Q: The target is YagU, a bacterial membrane protein involved in acid resistance: MPSLLLGSLLSGVAVSVATTATLAGMALVEGKRAIQPLNATSHWYHGDPAGHVRRFDAGHTVLGFATHLAASVFWASIFQAMRKIAPRRAPLIDAAGLTAVAAVVDYGVVPERLTPGWEKALSPRAIAVAYAAMAVTLLVTCPRRKER

The starting binder is this nanobody: QVQLQESGGGLVQPGGSLRLSCAASGFIFSYYNMNWVRQAPEKGLEWVSTIDTDGTGTYYKDSVKGRFTVSRDNAKNTLYLQMNSLKPEDAAQYYCAKRLGFGFIFDPYTPYGLYRGQGTQVTVSS

Here is the predicted structure of the unmutated complex.
Amino acid sequence: MPSLLLGSLLSGVAVSVATTATLAGMALVEGKRAIQPLNATSHWYHGDPAGHVRRFDAGHTVLGFATHLAASVFWASIFQAMRKIAPRRAPLIDAAGLTAVAAVVDYGVVPERLTPGWEKALSPRAIAVAYAAMAVTLLVTCPRRKER
Amino acid sequence: QVQLQESGGGLVQPGGSLRLSCAASGFIFSYYNMNWVRQAPEKGLEWVSTIDTDGTGTYYKDSVKGRFTVSRDNAKNTLYLQMNSLKPEDAAQYYCAKRLGFGFIFDPYTPYGLYRGQGTQVTVSS
């Protein structure tokens, strides 16, 4: 069984990659550039115009991805800890519940400067799809350690 | 309850000035960017200006840059828009707006995801 740290990093990276791909795909569907949601996540530093940056720009894109990756690992670490504490509870409940909490924190609790920033580039529907991708990815990366 | 109450509209001559105010209540004002949007007859809703939560970032539609100034007073829960050098094309119903709280994720029918007040009318003589 991987350590809590290793499991959190693997799940967090998977969440980051899956949600980034989802956001990029939704951006293309909405007539935007695939890179815009990542740039938008840098808005806590660059302000709302970050969501309008349509090309790779290291100050926006790298910062946005690093921010998103850190947040993904944070939430994944909580999920992994939940699985260690209550391994017999259905993983779907934990994945859906944690994702719901993350959505509420991101868009209901934190000041607007500290949201993921996706609302600066994408519709609410696209954001909802990204959270669905997060829940699915948490579920499929759930630890499977069996007792002996 | 979230409430946004706009005021300060009126009739002005071209080149004139107006100062709009928006009194906010029912939410933590300092947690939200605030926006001015406007709607002219037979036109859709048009974004005008945005101000960051602490007032340090201000953003404007190109056609109003240099003429309009957005500001906020978080101690008084009030948003302002100073409009100078008004043109006939600025005539519209002006709305103070904020991002919807958590529920905007689940509302596919709100085009901008914004809650807005009743608005205040700005008329520029033709």

Where do the two meet?

A: The site spans the target's helical residues D48, P49, A103, V104, Y107, E119, P124 and I127, plus a loop containing P111, E112 and R113. The binder's CDR1 meets that loop, CDR2 lies near target D48 and P49, and CDR3 covers the largely hydrophobic surface around target Y107. Numbering is sequential along each chain, with no antibody scheme applied. All structures and binding outcomes here are computational estimates, and none has been measured.

Q: Call the best design at each point the parent. What does N33→F in CDR1 do?

A: It is expected to reduce affinity. Binder N33 hydrogen bonds to target D48 and rests against target E112, with which it also shares a backbone hydrogen bond. The variant has no reliable pose, but phenylalanine plausibly fits poorly because it brings a bulky, nonpolar ring to an acidic patch.

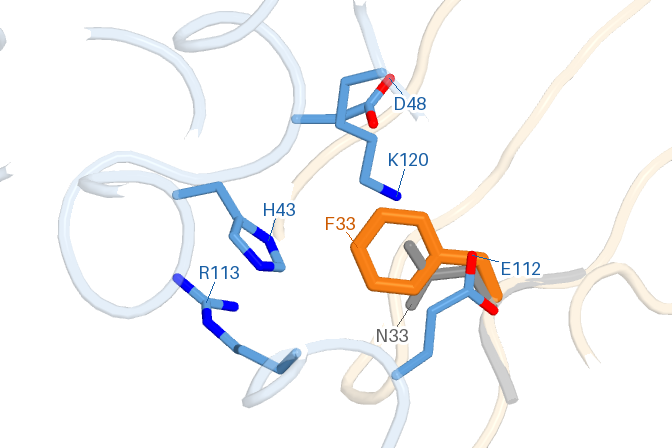
N33→F near target D48 and E112, with the old side chain gray, the new one orange and target residues blue. Each close-up shows one of several predicted models, with close polar atoms joined by dashes; a bond that most other predictions lack is treated as absent in the text.

Q: How about R99→Y in CDR3?

A: Lower affinity is expected here too. Binder R99 lies against target E112, forms a salt bridge with it and hydrogen bonds to the backbone of target Y107. The tyrosine's placement is uncertain, though losing a flexible, positive side chain beside a glutamate is a likely cost.

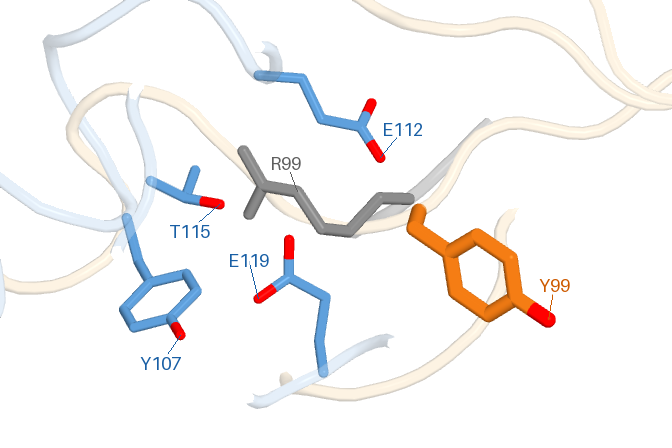
R99→Y, overlaid on the parent's pose, with target Y107, E112 and E119.

Q: And I105→G, further along that loop?

A: This mutation is expected to reduce affinity. Binder I105 sits against target Y107 and A128. Glycine removes that hydrophobic side chain and loosens the backbone. Either could matter, and the modelled complex is too uncertain to separate them.

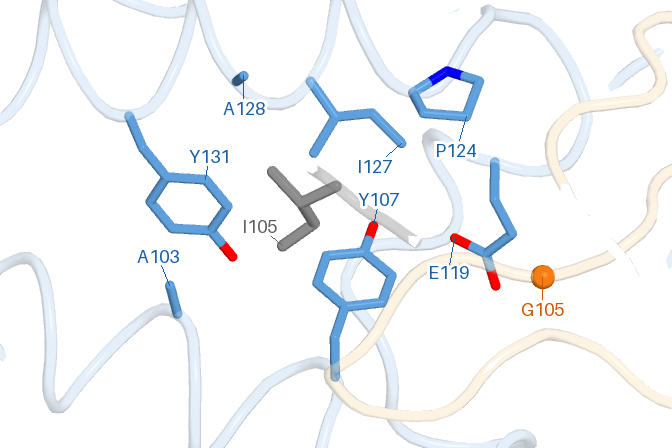
I105→G, overlaid on the parent's pose, with target Y107, I127 and A128.

Q: What happens with Y59→F in CDR2?

A: Predicted affinity falls. Binder Y59 leans on target P49. Phenylalanine keeps the ring and drops only the hydroxyl, yet the variant cannot be placed with confidence. The parent's contact does not explain this result.

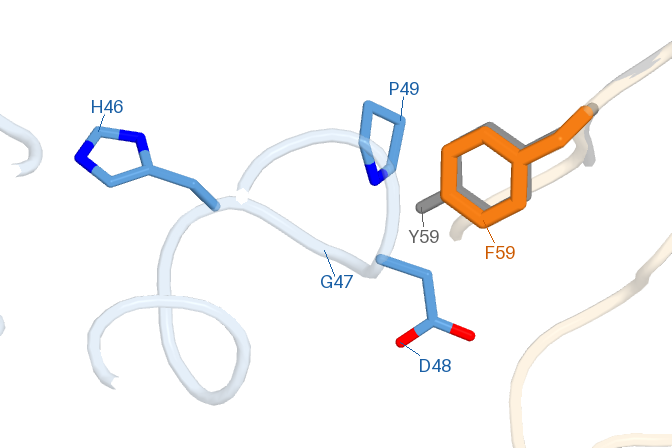
Y59→F beside target D48 and P49.

Q: Back at binder position 105, what about I105→N?

A: Asparagine is also expected to reduce affinity. It is close to isoleucine in size but polar, so it may be a poor partner for target Y107 and A128. Its own contacts are unresolved, but both substitutions suggest that this parent benefits from a hydrophobic side chain here.

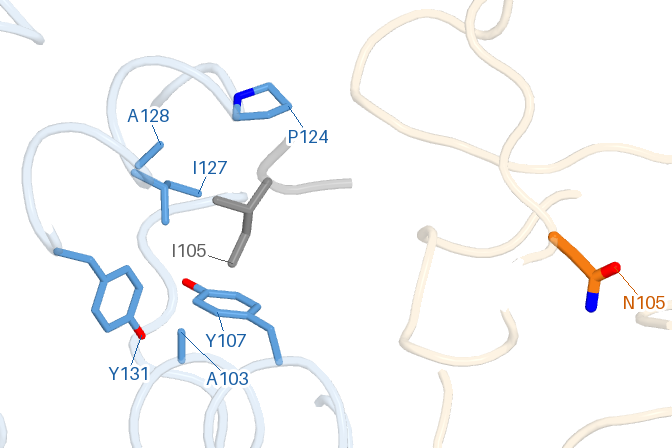
I105→N, overlaid on the parent's pose, with target Y107, I127 and A128.

Q: How does T50→H in CDR2 fare?

A: Affinity is expected to drop, so the starting design remains the parent. Binder T50 only grazes target D48. The larger histidine might crowd this spot, although no dependable pose supports that inference.

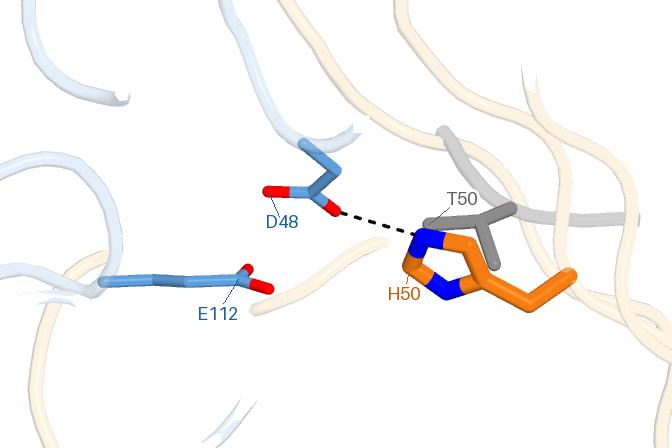
T50→H with target D48 and E112.

Q: What does G101→P do in CDR3?

A: It is expected to enhance affinity, and this variant becomes the parent. Binder G101 hardly reaches target Y107, whereas P101 nestles against target G108.

The pose also shifts. Binder Y31 gains a backbone-to-backbone hydrogen bond with target R113 and contact with target L114, while binder Y32 meets target P111. In exchange, binder D52 loses its salt bridge to target R113, binder Y59 leaves target P49, and binder F102 leaves target A103. Proline may help both by adding contact and by stiffening CDR3 in a suitable shape.

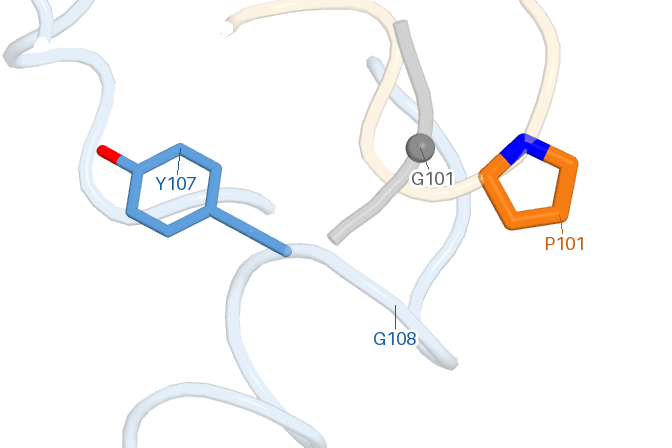
G101→P beside target Y107 and G108.

Q: With P101 in place, what is the effect of R99→N?

A: A large reduction in affinity is expected. In this parent, binder R99 still touches target E112 and pairs with its charge. Asparagine is shorter and neutral, so it probably supplies neither the reach nor the attraction. No trustworthy pose emerges.

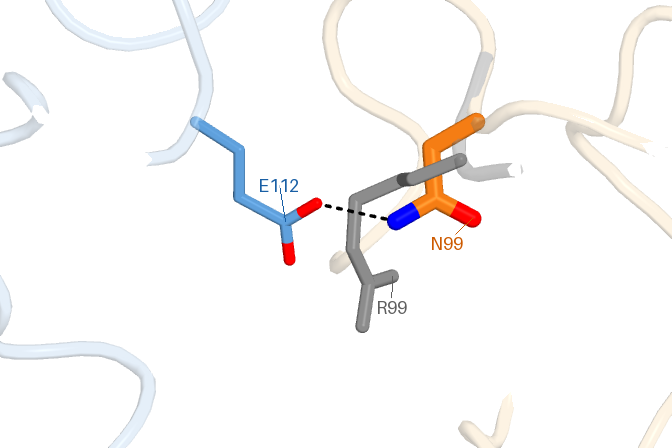
R99→N with target E112.

Q: What about Y31→Q in CDR1?

A: That is expected to reduce affinity sharply. Binder Y31 lies across target P111, R113 and L114, and its backbone hydrogen bonds to those of target E112 and R113. Glutamine could in principle keep the backbone bonds, so the ring may be what seats this segment. The variant's own arrangement is uncertain.

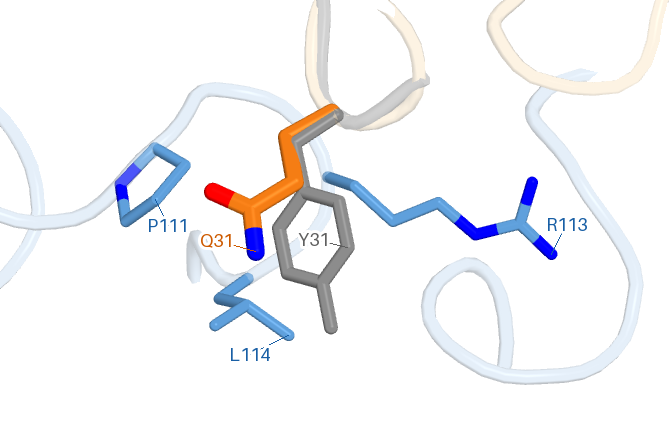
Y31→Q, overlaid on the parent's pose, with target P111, R113 and L114.

Q: And R99→A?

A: Predicted affinity is far lower, with no well-defined complex. Alanine removes both the charge and most of the side chain that binder R99 lays against target E112, presumably leaving that glutamate without its partner.

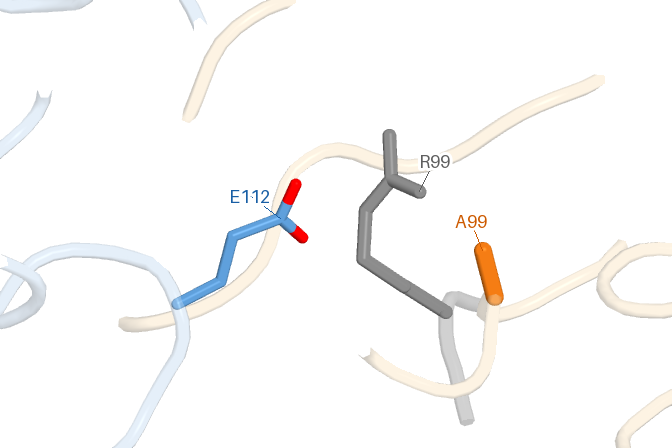
R99→A with target E112.

Q: How does R99→Y behave on the P101 parent?

A: Here it is expected to reduce affinity greatly. Tyrosine offers bulk but lacks the positive charge that binder R99 presents to target E112. Its pose is again unreliable, but the outcome suggests that size alone is insufficient.

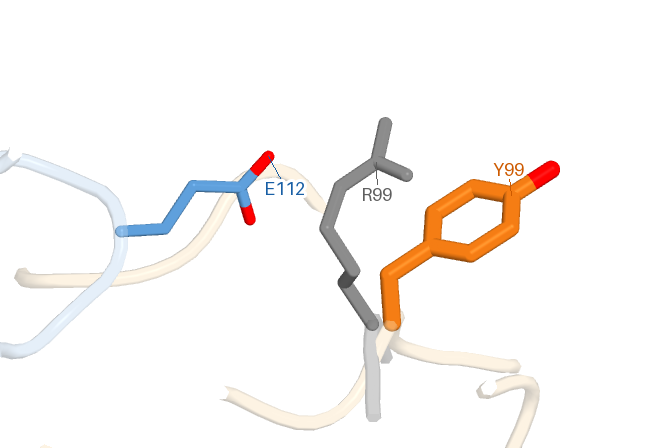
R99→Y, overlaid on the parent's pose, with target E112.

Q: What follows from F104→S in CDR3?

A: A steep loss of affinity is predicted. Binder F104 fits against target Y107, E119, P124 and I127, a surface rich in rings and aliphatic groups. Small, polar serine probably cannot cover it, and the variant finds no convincing placement.

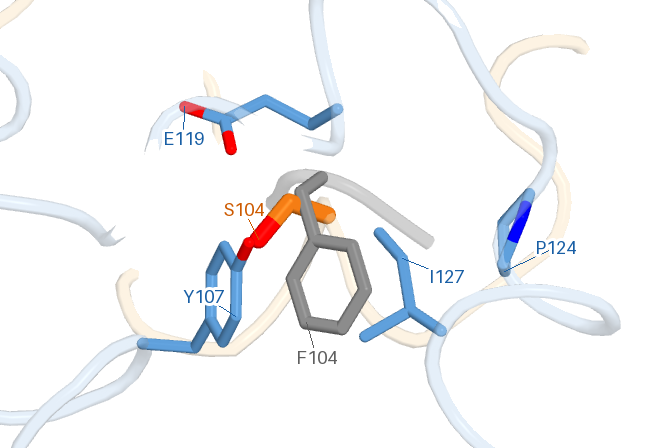
F104→S among target Y107, E119, P124 and I127.

Q: Returning to CDR1, what does N33→K do?

A: It is expected to reduce affinity. Lysine still touches target E112, but the hydrogen bonds that binder N33 makes with target D48 and E112 disappear. Binder R99 also loses its close packing with that glutamate. Together with the phenylalanine result, this suggests that compact hydrogen bonding suits the position better than added bulk or positive charge.

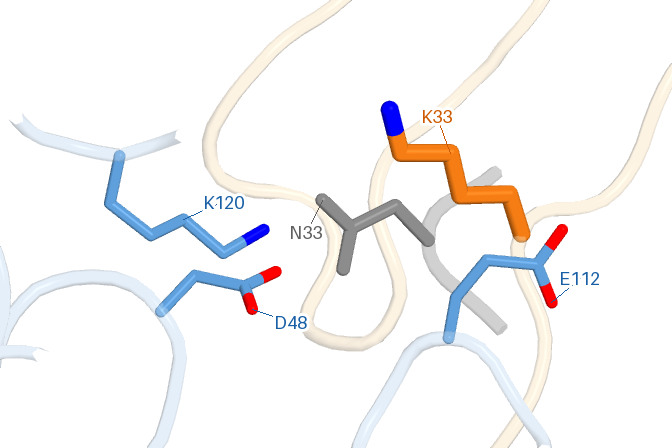
N33→K near target D48, E112 and K120.

Q: What about G57→A in CDR2?

A: This mutation is expected to enhance affinity and is carried forward with P101. Binder G57 only brushes target P49, while alanine settles against it. The added methyl group probably makes a useful nonpolar contact with the proline ring.

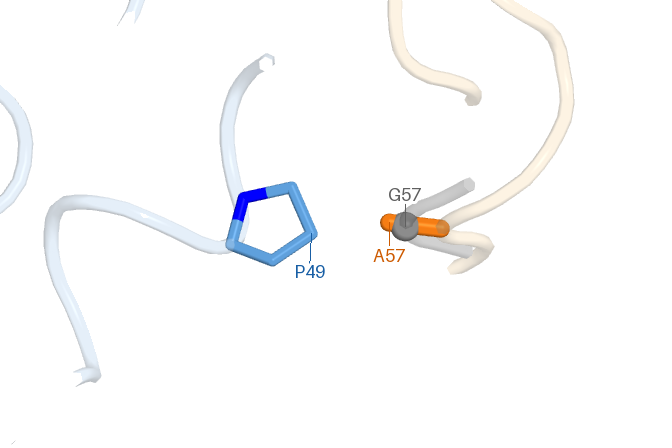
G57→A beside target P49.

Q: And D107→G in the binder's CDR3?

A: Enhanced affinity is expected, so G107 joins A57 and P101 in the parent. Neither aspartate nor glycine touches the target consistently, so contacts do not explain the gain. Removing a negative charge or freeing the loop's backbone might help indirectly.

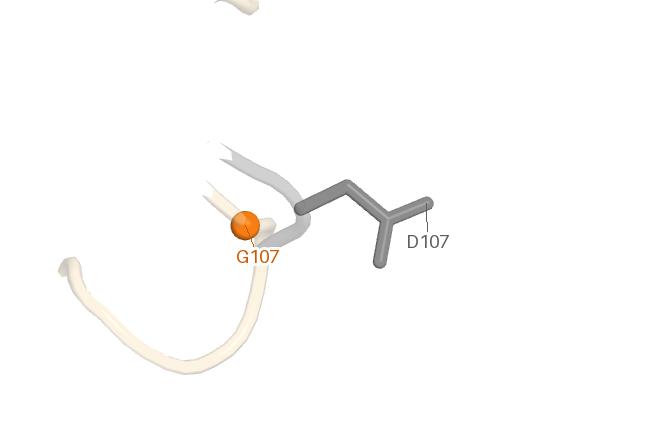
D107→G in the binder, with no target residue close enough to show.

Q: How does D54→Y in CDR2 compare?

A: Affinity is expected to stay about the same, and the parent keeps D54. That aspartate forms a salt bridge with target R113. Tyrosine instead hydrogen bonds to target R113 and the backbones of target W44 and Y45, while lying against target Y45, H46, G47 and R113. These new contacts may simply offset the lost charge pair.

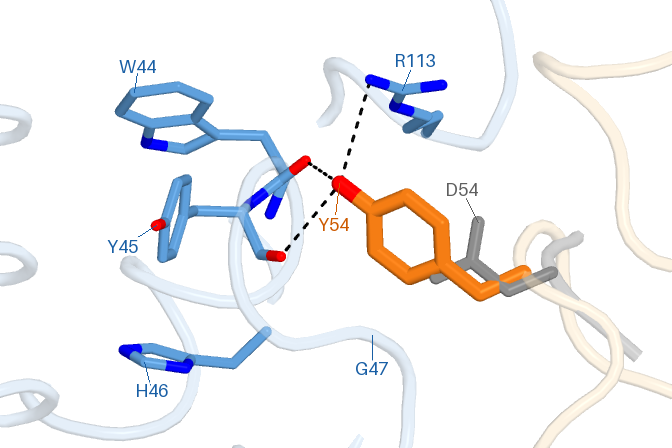
D54→Y with target W44, Y45, H46, G47 and R113.

Q: What does R99→K do?

A: It leaves predicted affinity essentially unchanged, so binder R99 stays. Lysine keeps the packing against target E112, though the modelled salt bridge is gone, as is arginine's close approach to the positive target K120. Those changes may balance. Across the variants here, a long, positive side chain seems to matter more than one particular salt bridge.

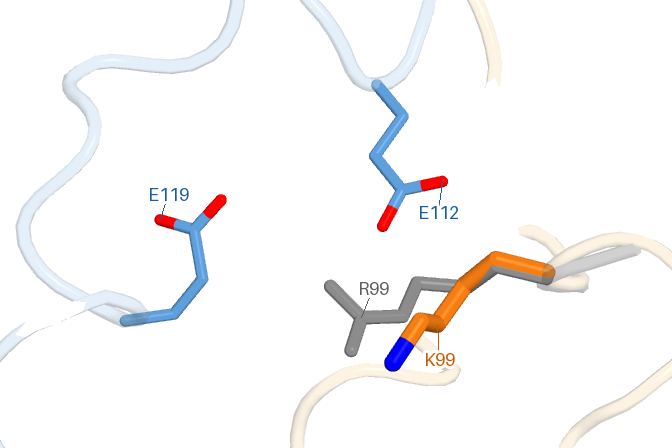
R99→K near target E112 and E119.

Q: Which design comes out best overall?

A: The one combining G57→A, G101→P and D107→G. It has a confidently modelled interface and is expected to bind far more strongly than the starting nanobody.

Its sequence is: QVQLQESGGGLVQPGGSLRLSCAASGFIFSYYNMNWVRQAPEKGLEWVSTIDTDGTATYYKDSVKGRFTVSRDNAKNTLYLQMNSLKPEDAAQYYCAKRLPFGFIFGPYTPYGLYRGQGTQVTVSS

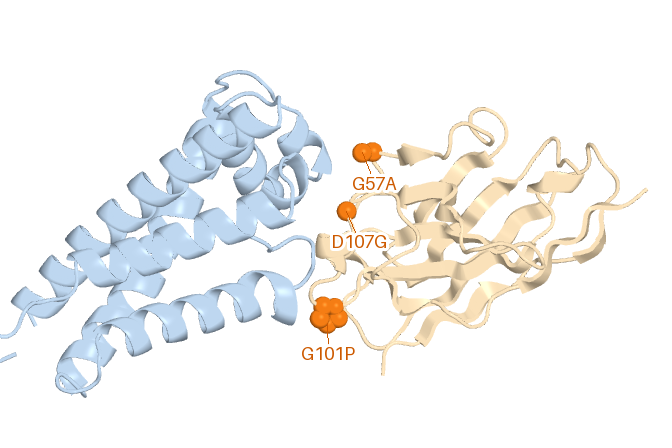
The whole final complex, with the target pale blue, the binder pale orange and side chains that differ from the start as orange spheres.

Q: What does this target want from a binder?

A: Along the target loop from P111 to L114, the predictions favor an aromatic residue at binder position 31, a compact hydrogen-bonding asparagine at 33, and arginine or lysine at 99 facing target E112. On the neighboring helical surface, they favor a large hydrophobic side chain such as binder F104. Binder F102 also contacts target V104, Y107 and G108, though no variant tests its contribution.

Around those anchors, they favor proline at binder position 101 against target G108, alanine at 57 against target P49, and glycine over aspartate at binder position 107, for reasons that remain unclear. Binder position 54 accepts either aspartate or tyrosine beside target R113.

The largest predicted penalties come from replacing the rings of binder Y31 or F104 with smaller polar groups, or making position 99 neutral. Phenylalanine and lysine at 33 are also disfavored, as are histidine at 50, phenylalanine at 59, and glycine or asparagine at 105, although the evidence for those last three positions comes only from the starting design.